The target is a bacterial protein containing the C-terminal specificity domain of the Type ISP restriction-modification enzyme LlaBIII, and the binder is a 79-residue minibinder.

Target sequence: MTLAHFLEKTSRRILNFNLDPKILKEIEVSLGLLFLAEAEEGGNVCMINSPEVRYAYKDTFTSIDLLNYIYAIQLAPWYSDKYKEFLDINFPKVPYPTDQNVFWQMVQLGGELRQLHWLESPKITEYITSFPVDGNNRVERKFTSSSPGFEPSKSLDHQHCQRGKVWINNTQYFDHVPLTAWKIYLGVHQPAQKWLKDRSGRILDFEEILQYHKIIVALTETHRFMQVINTIKID

Starting binder: NGYDPNVNYLFPQPDQNPNLDDVPDEDDSGIDDDDLPDVIEDLQDQLFDVYPQGAGSPAAKKEIKRLKKRLKKLKKRRR

Folding the sequences together gives this model.
Amino acid sequence: MTLAHFLEKTSRRILNFNLDPKILKEIEVSLGLLFLAEAEEGGNVCMINSPEVRYAYKDTFTSIDLLNYIYAIQLAPWYSDKYKEFLDINFPKVPYPTDQNVFWQMVQLGGELRQLHWLESPKITEYITSFPVDGNNRVERKFTSSSPGFEPSKSLDHQHCQRGKVWINNTQYFDHVPLTAWKIYLGVHQPAQKWLKDRSGRILDFEEILQYHKIIVALTETHRFMQVINTIKID
Amino acid sequence: NGYDPNVNYLFPQPDQNPNLDDVPDEDDSGIDDDDLPDVIEDLQDQLFDVYPQGAGSPAAKKEIKRLKKRLKKLKKRRR
């Protein structure tokens, strides 16, 4: 039920391929930082990840830092645009990190995105949608290309962002859903649409309705983070 | 093409322009367009599983080509 599963598996596969000591050495040289391996049980990983310890080891990076870098790169709009035809039949091209400032910015953004996609960010409790009409809560719509379910509002909000209603049946809808959240991709899926499509023919309980509100916040924030990442150039 | 020989990448970048002409076309006409994302994701998972073996295995190279051709066709159909 989290958004993280769309990119986490791919990110960890790329990471694990690069945990070879020869490749890690090349990354260290490229970046000018020393790889600090995860410690044995009960110790140094927790210390390394605390802000106080991270300051003391600022010339180092860990596997978690590299995971966050890989995660953020996959969400960069410039990345998709640059490698569009390559990404049709190949894996994501994630360049070796070379600029420490860019690396740490991407690590920070990737960490926040992963927290958001695991629904662990405090931001997800600031809901932006509502579910205003009482009813049977049955998802009767199939969310196909011919019956997508999104009805745009006739007016834009003061930030000029398109929002709309997402109908689950003839009388009930999620209101104020941003078009950007409705359309955003994580991997090959559009999660705002997939979540409802997977529940077609089912009745949504209160916890599921609440989860959808959280998902829409997370996707809206994901779009905002993608705009930030778009300003950061890796090559 | 998207390959830049002056940039190092975190994952192996095999032949960027494989010859797929000798790979048989698979019949995907029974797949609903609305199911394409799930099918593509499954094929990408299969490609991830076999890709690291490709340099050392003729069977893996053949499977990689088969998966790439099928992915290319399905992704084009989705656009």
């Amino acid at each position: 039920m989290t958004l993280a599963h769309f990119l986490e598996k791919t990110s960890r596969r790329i990471l694990n391929f690069n945990l070879d000591p020869k490749i890690l050495k090349e990354i260290e040289v490229s970046l000018g930082l020393l790889f600090l391996a995860e410690a044995e049980e009960g110790g140094n990983v927790c210390m390394i990840n605390s802000p106080e310890v991270r300051y003391a080891y600022k010339d180092t990076f860990t596997s978690i830092d590299l995971l966050n870098y890989i995660y953020a790169i996959q969400l960069a709009p410039w990345y998709s645009d640059k490698y569009k035809e390559f990404l049709d039949i190949n894996f994501p091209k994630v360049p070796y990190p070379t600029d420490q400032n860019v690396f740490w910015q991407m690590v920070q953004l990737g960490g926040e995105l992963r927290q958001l996609h695991w629904l662990e960010s405090p931001k997800i409790t600031e809901y932006i949608t509502s579910f205003p009409v009482d009813g049977n809560n049955r998802v009767e719509r199939k969310f196909t290309s011919s019956s997508p379910g999104f009805e745009p509002s006739k007016s834009l909000d003061h930030q000029h962002c398109q929002r709309g209603k997402v109908w689950i049946n003839n009388t009930q809808y999620f209101d104020h859903v941003p078009l950007t959240a409705w359309k955003i991709y994580l991997g090959v899926h559009q999660p705002a649409q997939k979540w409802l499509k997977d529940r077609s023919g089912r009745i949504l309980d209160f916890e599921e309705i609440l989860q959808y509100h959280k998902i829409i916040v997370a996707l809206t924030e994901t779009h905002r983070f993608m705009q930030v990442i778009n300003t950061i150039k890796i090559d | 093409n998207g390959y830049d020989p002056n940039v190092n990448y975190l994952f192996p970048q095999p032949d960027q322009n494989p010859n797929l002409d000798d790979v048989p076309d698979e019949d995907d006409s029974g797949i609903d367009d609305d199911d394409l994302p799930d099918v593509i994701e499954d094929l990408q998972d299969q490609l991830f599983d076999v890709y690291p073996q490709g340099a050392g295995s003729p069977a893996a190279k053949k499977e990689i080509k088969r998966l790439k051709k099928r992915l290319k066709k399905l992704k084009k159909r989705r656009r």

The site mixes hydrophobic and basic surfaces. The binder's N-terminal loop lies along target K93 to Y96, its first helix faces target K9, R13, F91, H189 and K194, and its second helix meets the target around D88 and I89. All mutations are in the binder. Structures and outcomes alike are computed rather than measured, with binding predicted from a model's score for the interface.

## Mutant 1: P37Q

P37, in the first helix, rests against target H189. With glutamine here, predicted affinity falls sharply. The model cannot place the binder reliably, so there are no new contacts to read, but a longer, polar side chain may fit poorly where the compact ring sat.

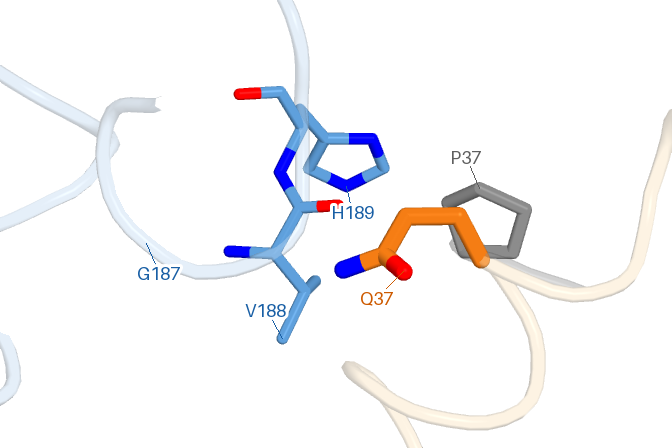
P37Q overlaid on the parent pose near target G187, V188 and H189, with the old side chain gray, the new one orange and target residues blue. Only one of the repeated predictions is pictured each time, with dashes for its possible hydrogen bonds; the text follows the consensus of the predictions, so the two can differ.

## Mutant 2: L71Y

L71, in the second helix, only grazes target D88 and I89. The tyrosine mutant is about level with the parent sequence by the score. The ring packs against target I89, but a few N-terminal loop contacts disappear, perhaps offsetting that gain.

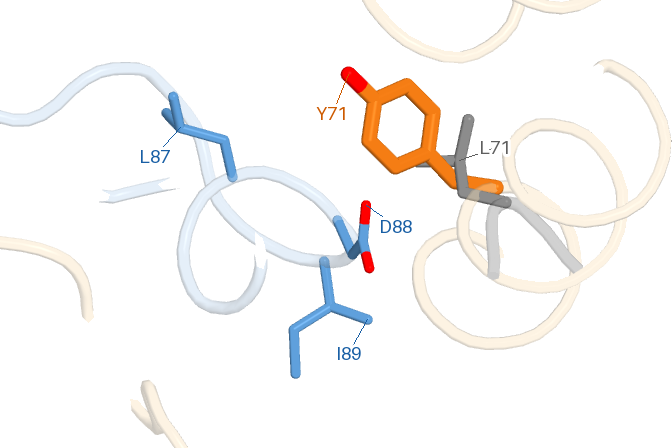
L71Y beside target L87, D88 and I89.

## Mutant 3: L10P

L10, in the N-terminal loop, packs among target N18, I27, Y69, I70, V94 and Y96, and its backbone hydrogen-bonds to N18 and V94. Predicted affinity is essentially unchanged with proline. The pose shifts, and P10 merely brushes target D20. New hydrogen bonds from both helices, to target S145, D88 and I89, may compensate, so even a richly connected residue can be replaceable in the model.

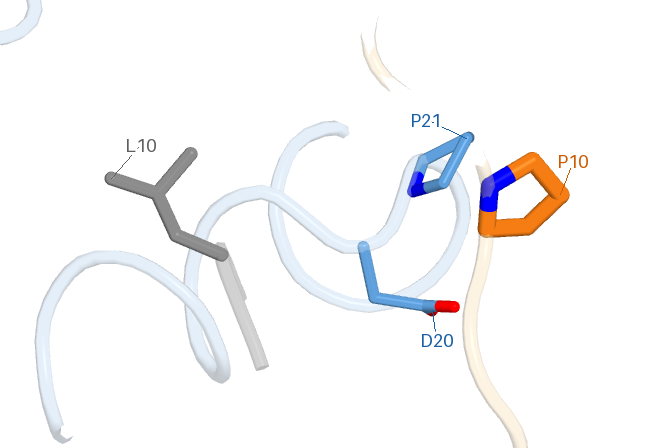
L10P near target D20 and P21, with the old binder overlaid on the new pose.

## Mutant 4: G2K

G2, near the binder's N-terminus, has glancing contact with target Y83, F86 and K93. Lysine makes no real difference to the score. It finds no lasting partner, as might be expected at a flexible chain end, although binder Y9 gains a hydrogen bond to target Y83.

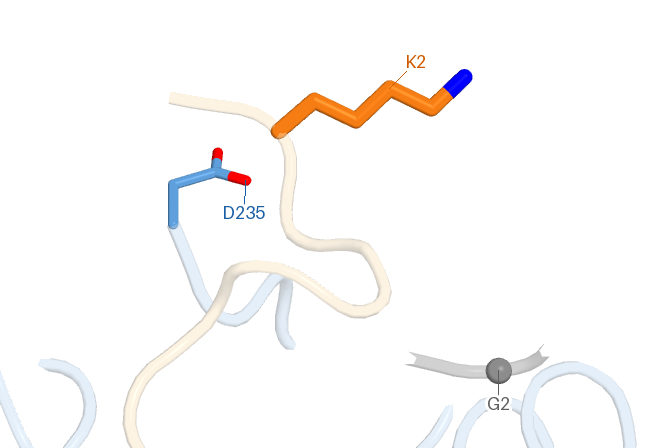
G2K with target D235, the old binder superposed on the new pose.

## Mutant 5: R79H

R79, the binder's last residue, just reaches target K84. With histidine, predicted affinity stays about where it was. H79 makes no consistent contact, and there was probably little to lose.

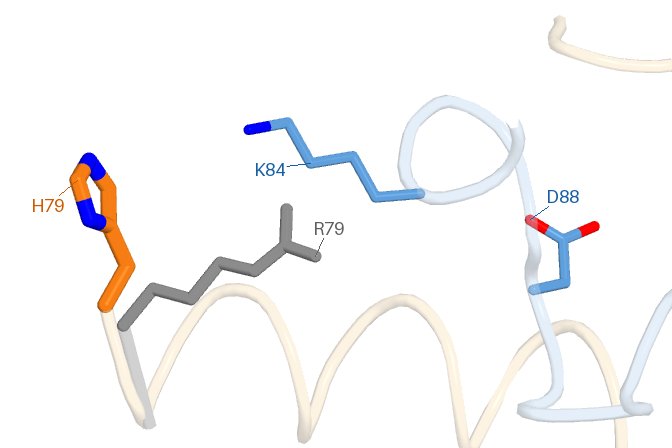
R79H near target K84 and D88.

## Mutant 6: D45P

D45, within the first helix, forms salt bridges with target K9 and R13. The proline mutant is far inferior by the score. P45 scarcely reaches R13, the pose shifts, and the N-terminal loop loses hydrogen bonds to target Y96 and N18. Proline both removes the charge and tends to disrupt a helix, and this mutant cannot separate the two effects.

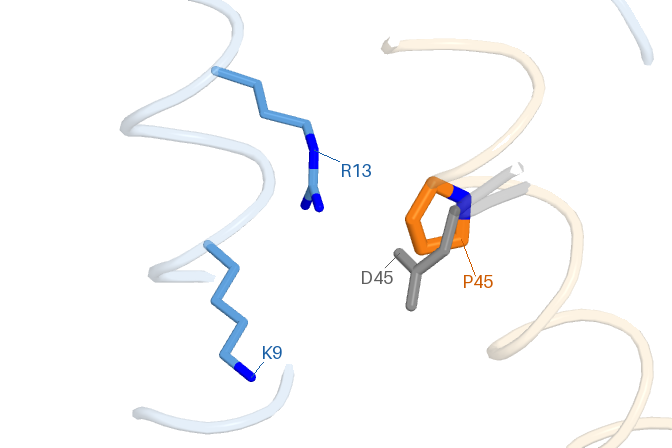
D45P facing target K9 and R13.

## Mutant 7: P37W

Tryptophan now replaces the proline that lies against target H189. Predicted affinity falls steeply, and no dependable pose emerges. Since a large aromatic fares as poorly as glutamine, polarity alone is an unlikely explanation, and size may matter more.

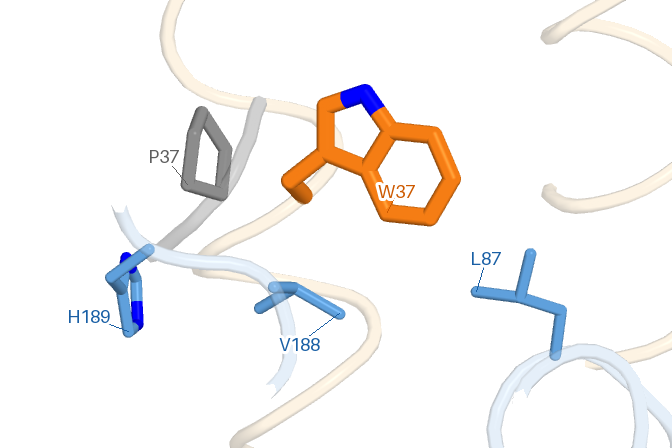
P37W near target L87, V188 and H189.

## Mutant 8: Q44L

Q44, in the first helix, lightly touches target F91 and V188. By the score, leucine is markedly inferior, and the binder's placement becomes uncertain. Those faint contacts do not explain so large a loss, though the position may need a polar side chain or lack room for a branched one.

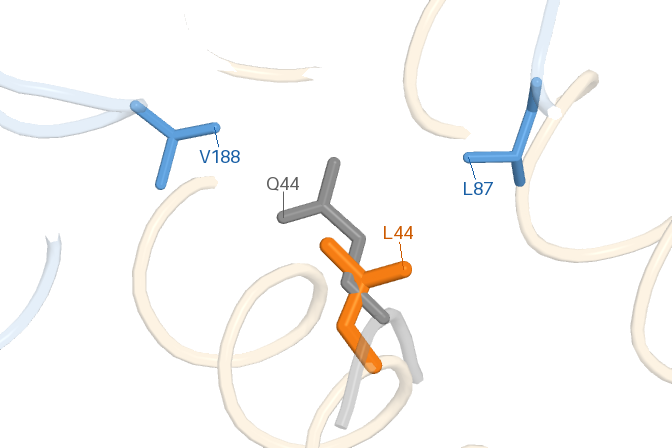
Q44L near target L87 and V188.

## Mutant 9: D38H

D38, also in the first helix, makes a salt bridge with target K194. Histidine is inferior to it by the score. H38 only skims target H189 and K194, and the likely cost is the lost charge pair, which a mostly neutral imidazole cannot restore.

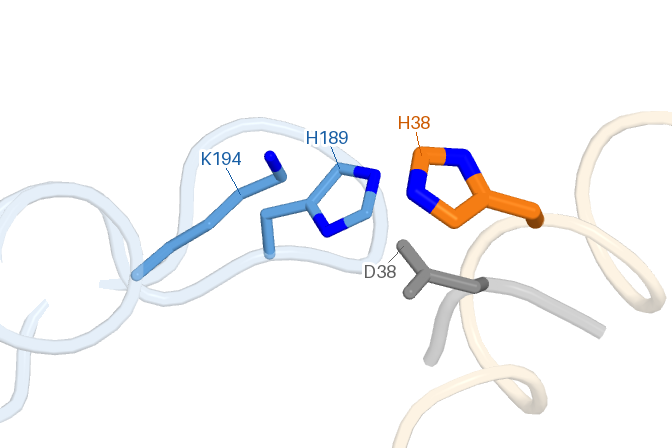
D38H beside target H189 and K194.

## Mutant 10: P37R

Here arginine takes the place of proline against target H189. Predicted affinity falls a long way, again without a trustworthy pose. Glutamine, tryptophan and arginine differ in chemistry, but all are larger than proline and lack its backbone constraint. I infer that tight space, local backbone shape or both are responsible.

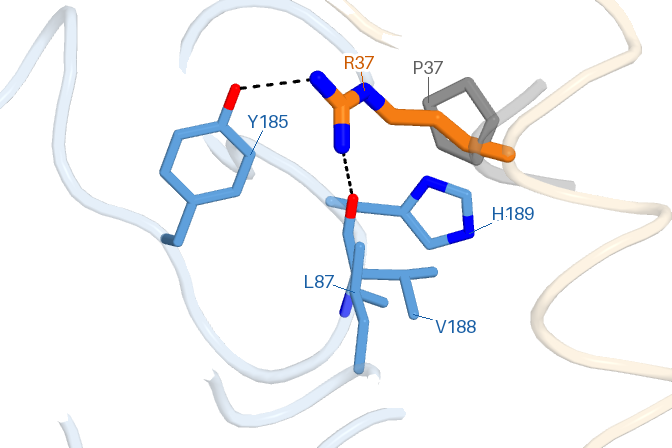
P37R among target L87, Y185, V188 and H189.

## Mutant 11: K72Q

K72, in the second helix, leans on target I89. Glutamine leaves the score much the same. Its contact with I89 is marginal, suggesting that neither the lysine's packing nor its charge contributes much.

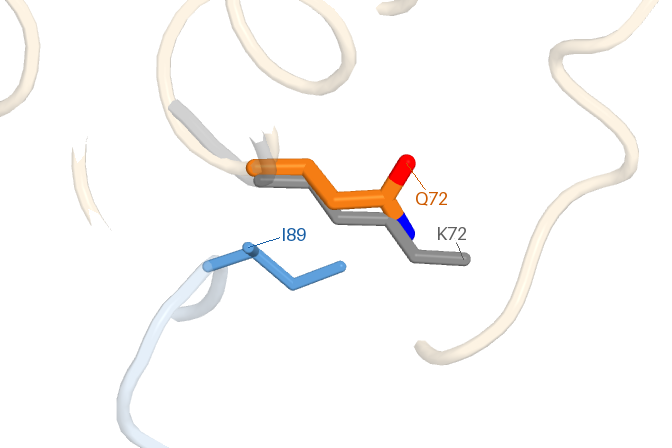
K72Q next to target I89.

## Mutant 12: K68A

K68, one turn earlier, also packs against target I89. Predicted affinity holds steady with alanine. The methyl group hardly reaches I89, while binder D38 gains a hydrogen bond to target H189 and binder E41 meets target F6. Either these compensate or the lysine's contact matters little.

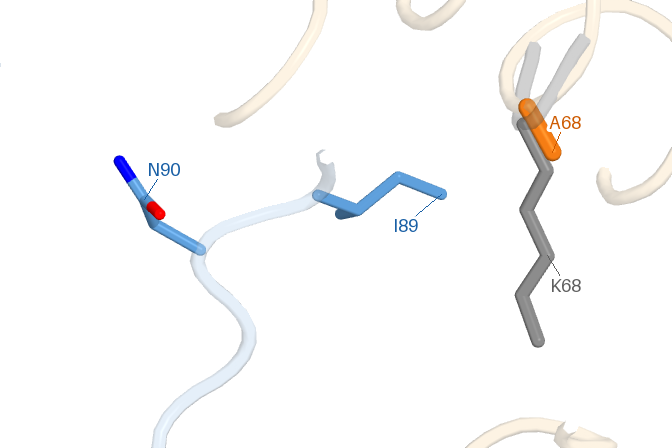
K68A near target I89 and N90.

## Mutant 13: N8F

N8, in the N-terminal loop, lies against target Y96 and shares a backbone hydrogen bond with it. The phenylalanine mutant is comparable to the parent sequence by the score. The pose shifts: F8 packs against target I27 and V94 through P97 and bonds to the V94 backbone, while binder L10 loses target N18 and I27. The loop seems to slide along, trading one hydrophobic anchor for another.

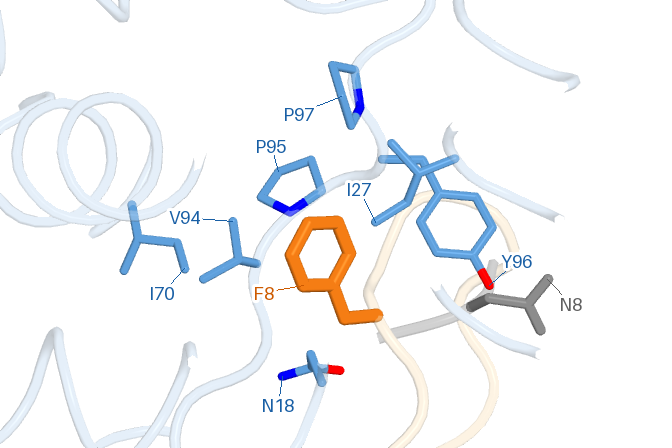
N8F among target N18, I27, I70 and V94 to P97, with the old binder overlaid on the new pose.

## Mutant 14: K75F

K75, in the second helix, hydrogen-bonds to the backbones of target L87 and D88 and packs against D88. With phenylalanine, predicted affinity rises, and this mutant becomes the parent sequence. F75 gives up the hydrogen bonds but packs against both target D88 and V188, plausibly covering nonpolar surface better than lysine does. Changes elsewhere may contribute too: binder D4 gains a salt bridge to target K82, although binder P12 and L47 lose contacts.

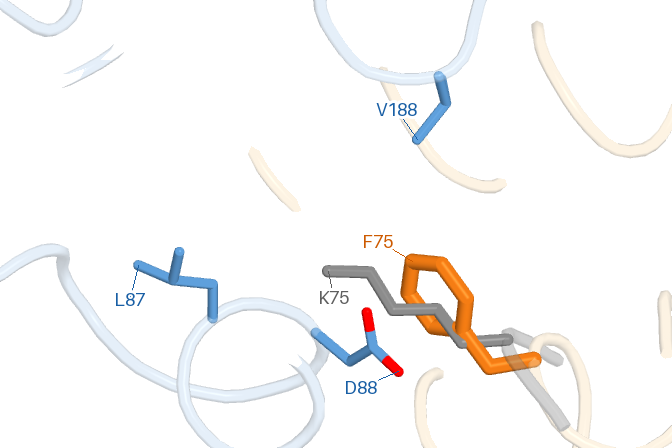
K75F beside target L87, D88 and V188.

## Mutant 15: P52V

P52, in the first helix, has no persistent contact with the target. Valine, added on top of K75F, is superior by the score and is kept. V52 makes no lasting contact either, so the effect is presumably indirect, perhaps through a more regular helix. Binder Y9, P12 and Q16 gain contacts with target P95, F17 and N90 respectively, while a few others are lost.

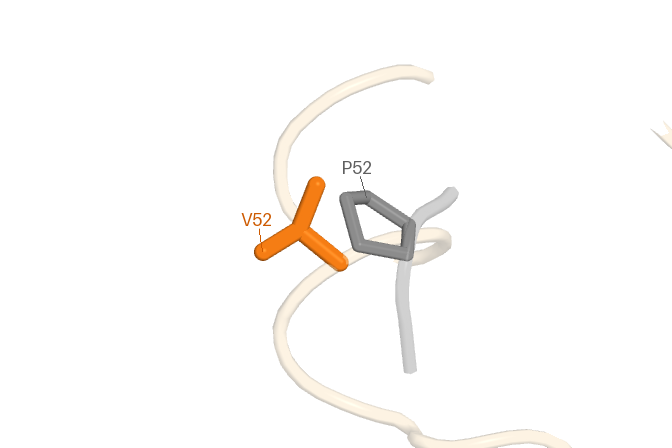
P52V, with no target residue close enough to be drawn.

## What the target wants

The best design is K75F+P52V, far superior to the start by the score and with a confidently modelled interface.

Final binder: NGYDPNVNYLFPQPDQNPNLDDVPDEDDSGIDDDDLPDVIEDLQDQLFDVYVQGAGSPAAKKEIKRLKKRLKKLFKRRR

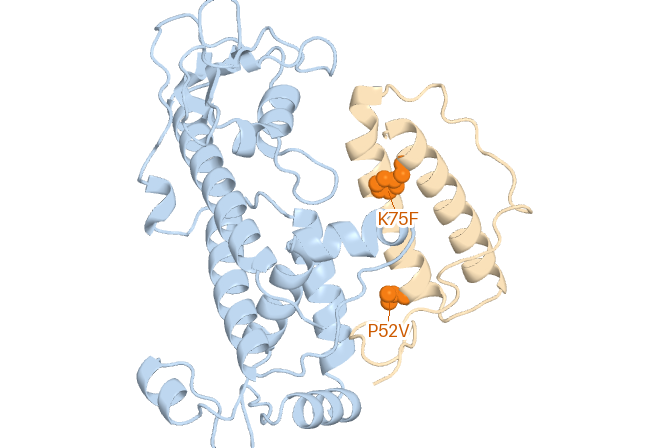
The final complex, with the target pale blue, the binder pale orange and the side chains that differ from the start as orange spheres.

The predictions favor a first helix that offers acids to the target's basic residues: binder D38 to K194, D45 to K9 and R13, and D49 to R13. Of these, D38 gives the clearest evidence for charge, and D49 is untested. The same helix wants proline at 37, against target V188 and H189, and glutamine rather than leucine at 44. Binder L47, F48 and Y51 cover target F91 with hydrophobic side chains, though they too are untested.

In the second helix, the model prefers phenylalanine to lysine at 75, spanning target D88 and V188, while binder positions 68, 71, 72 and 79 tolerate the changes tried. Binder Y9 to P12 supply hydrophobic packing and backbone hydrogen bonds around target F17 and V94, but this loop can rearrange with little predicted cost. The things to avoid are larger side chains at binder position 37, loss of the acid at 38, leucine at 44 and proline at 45. Proline is also less favored than valine at 52, even without a steady contact with the target.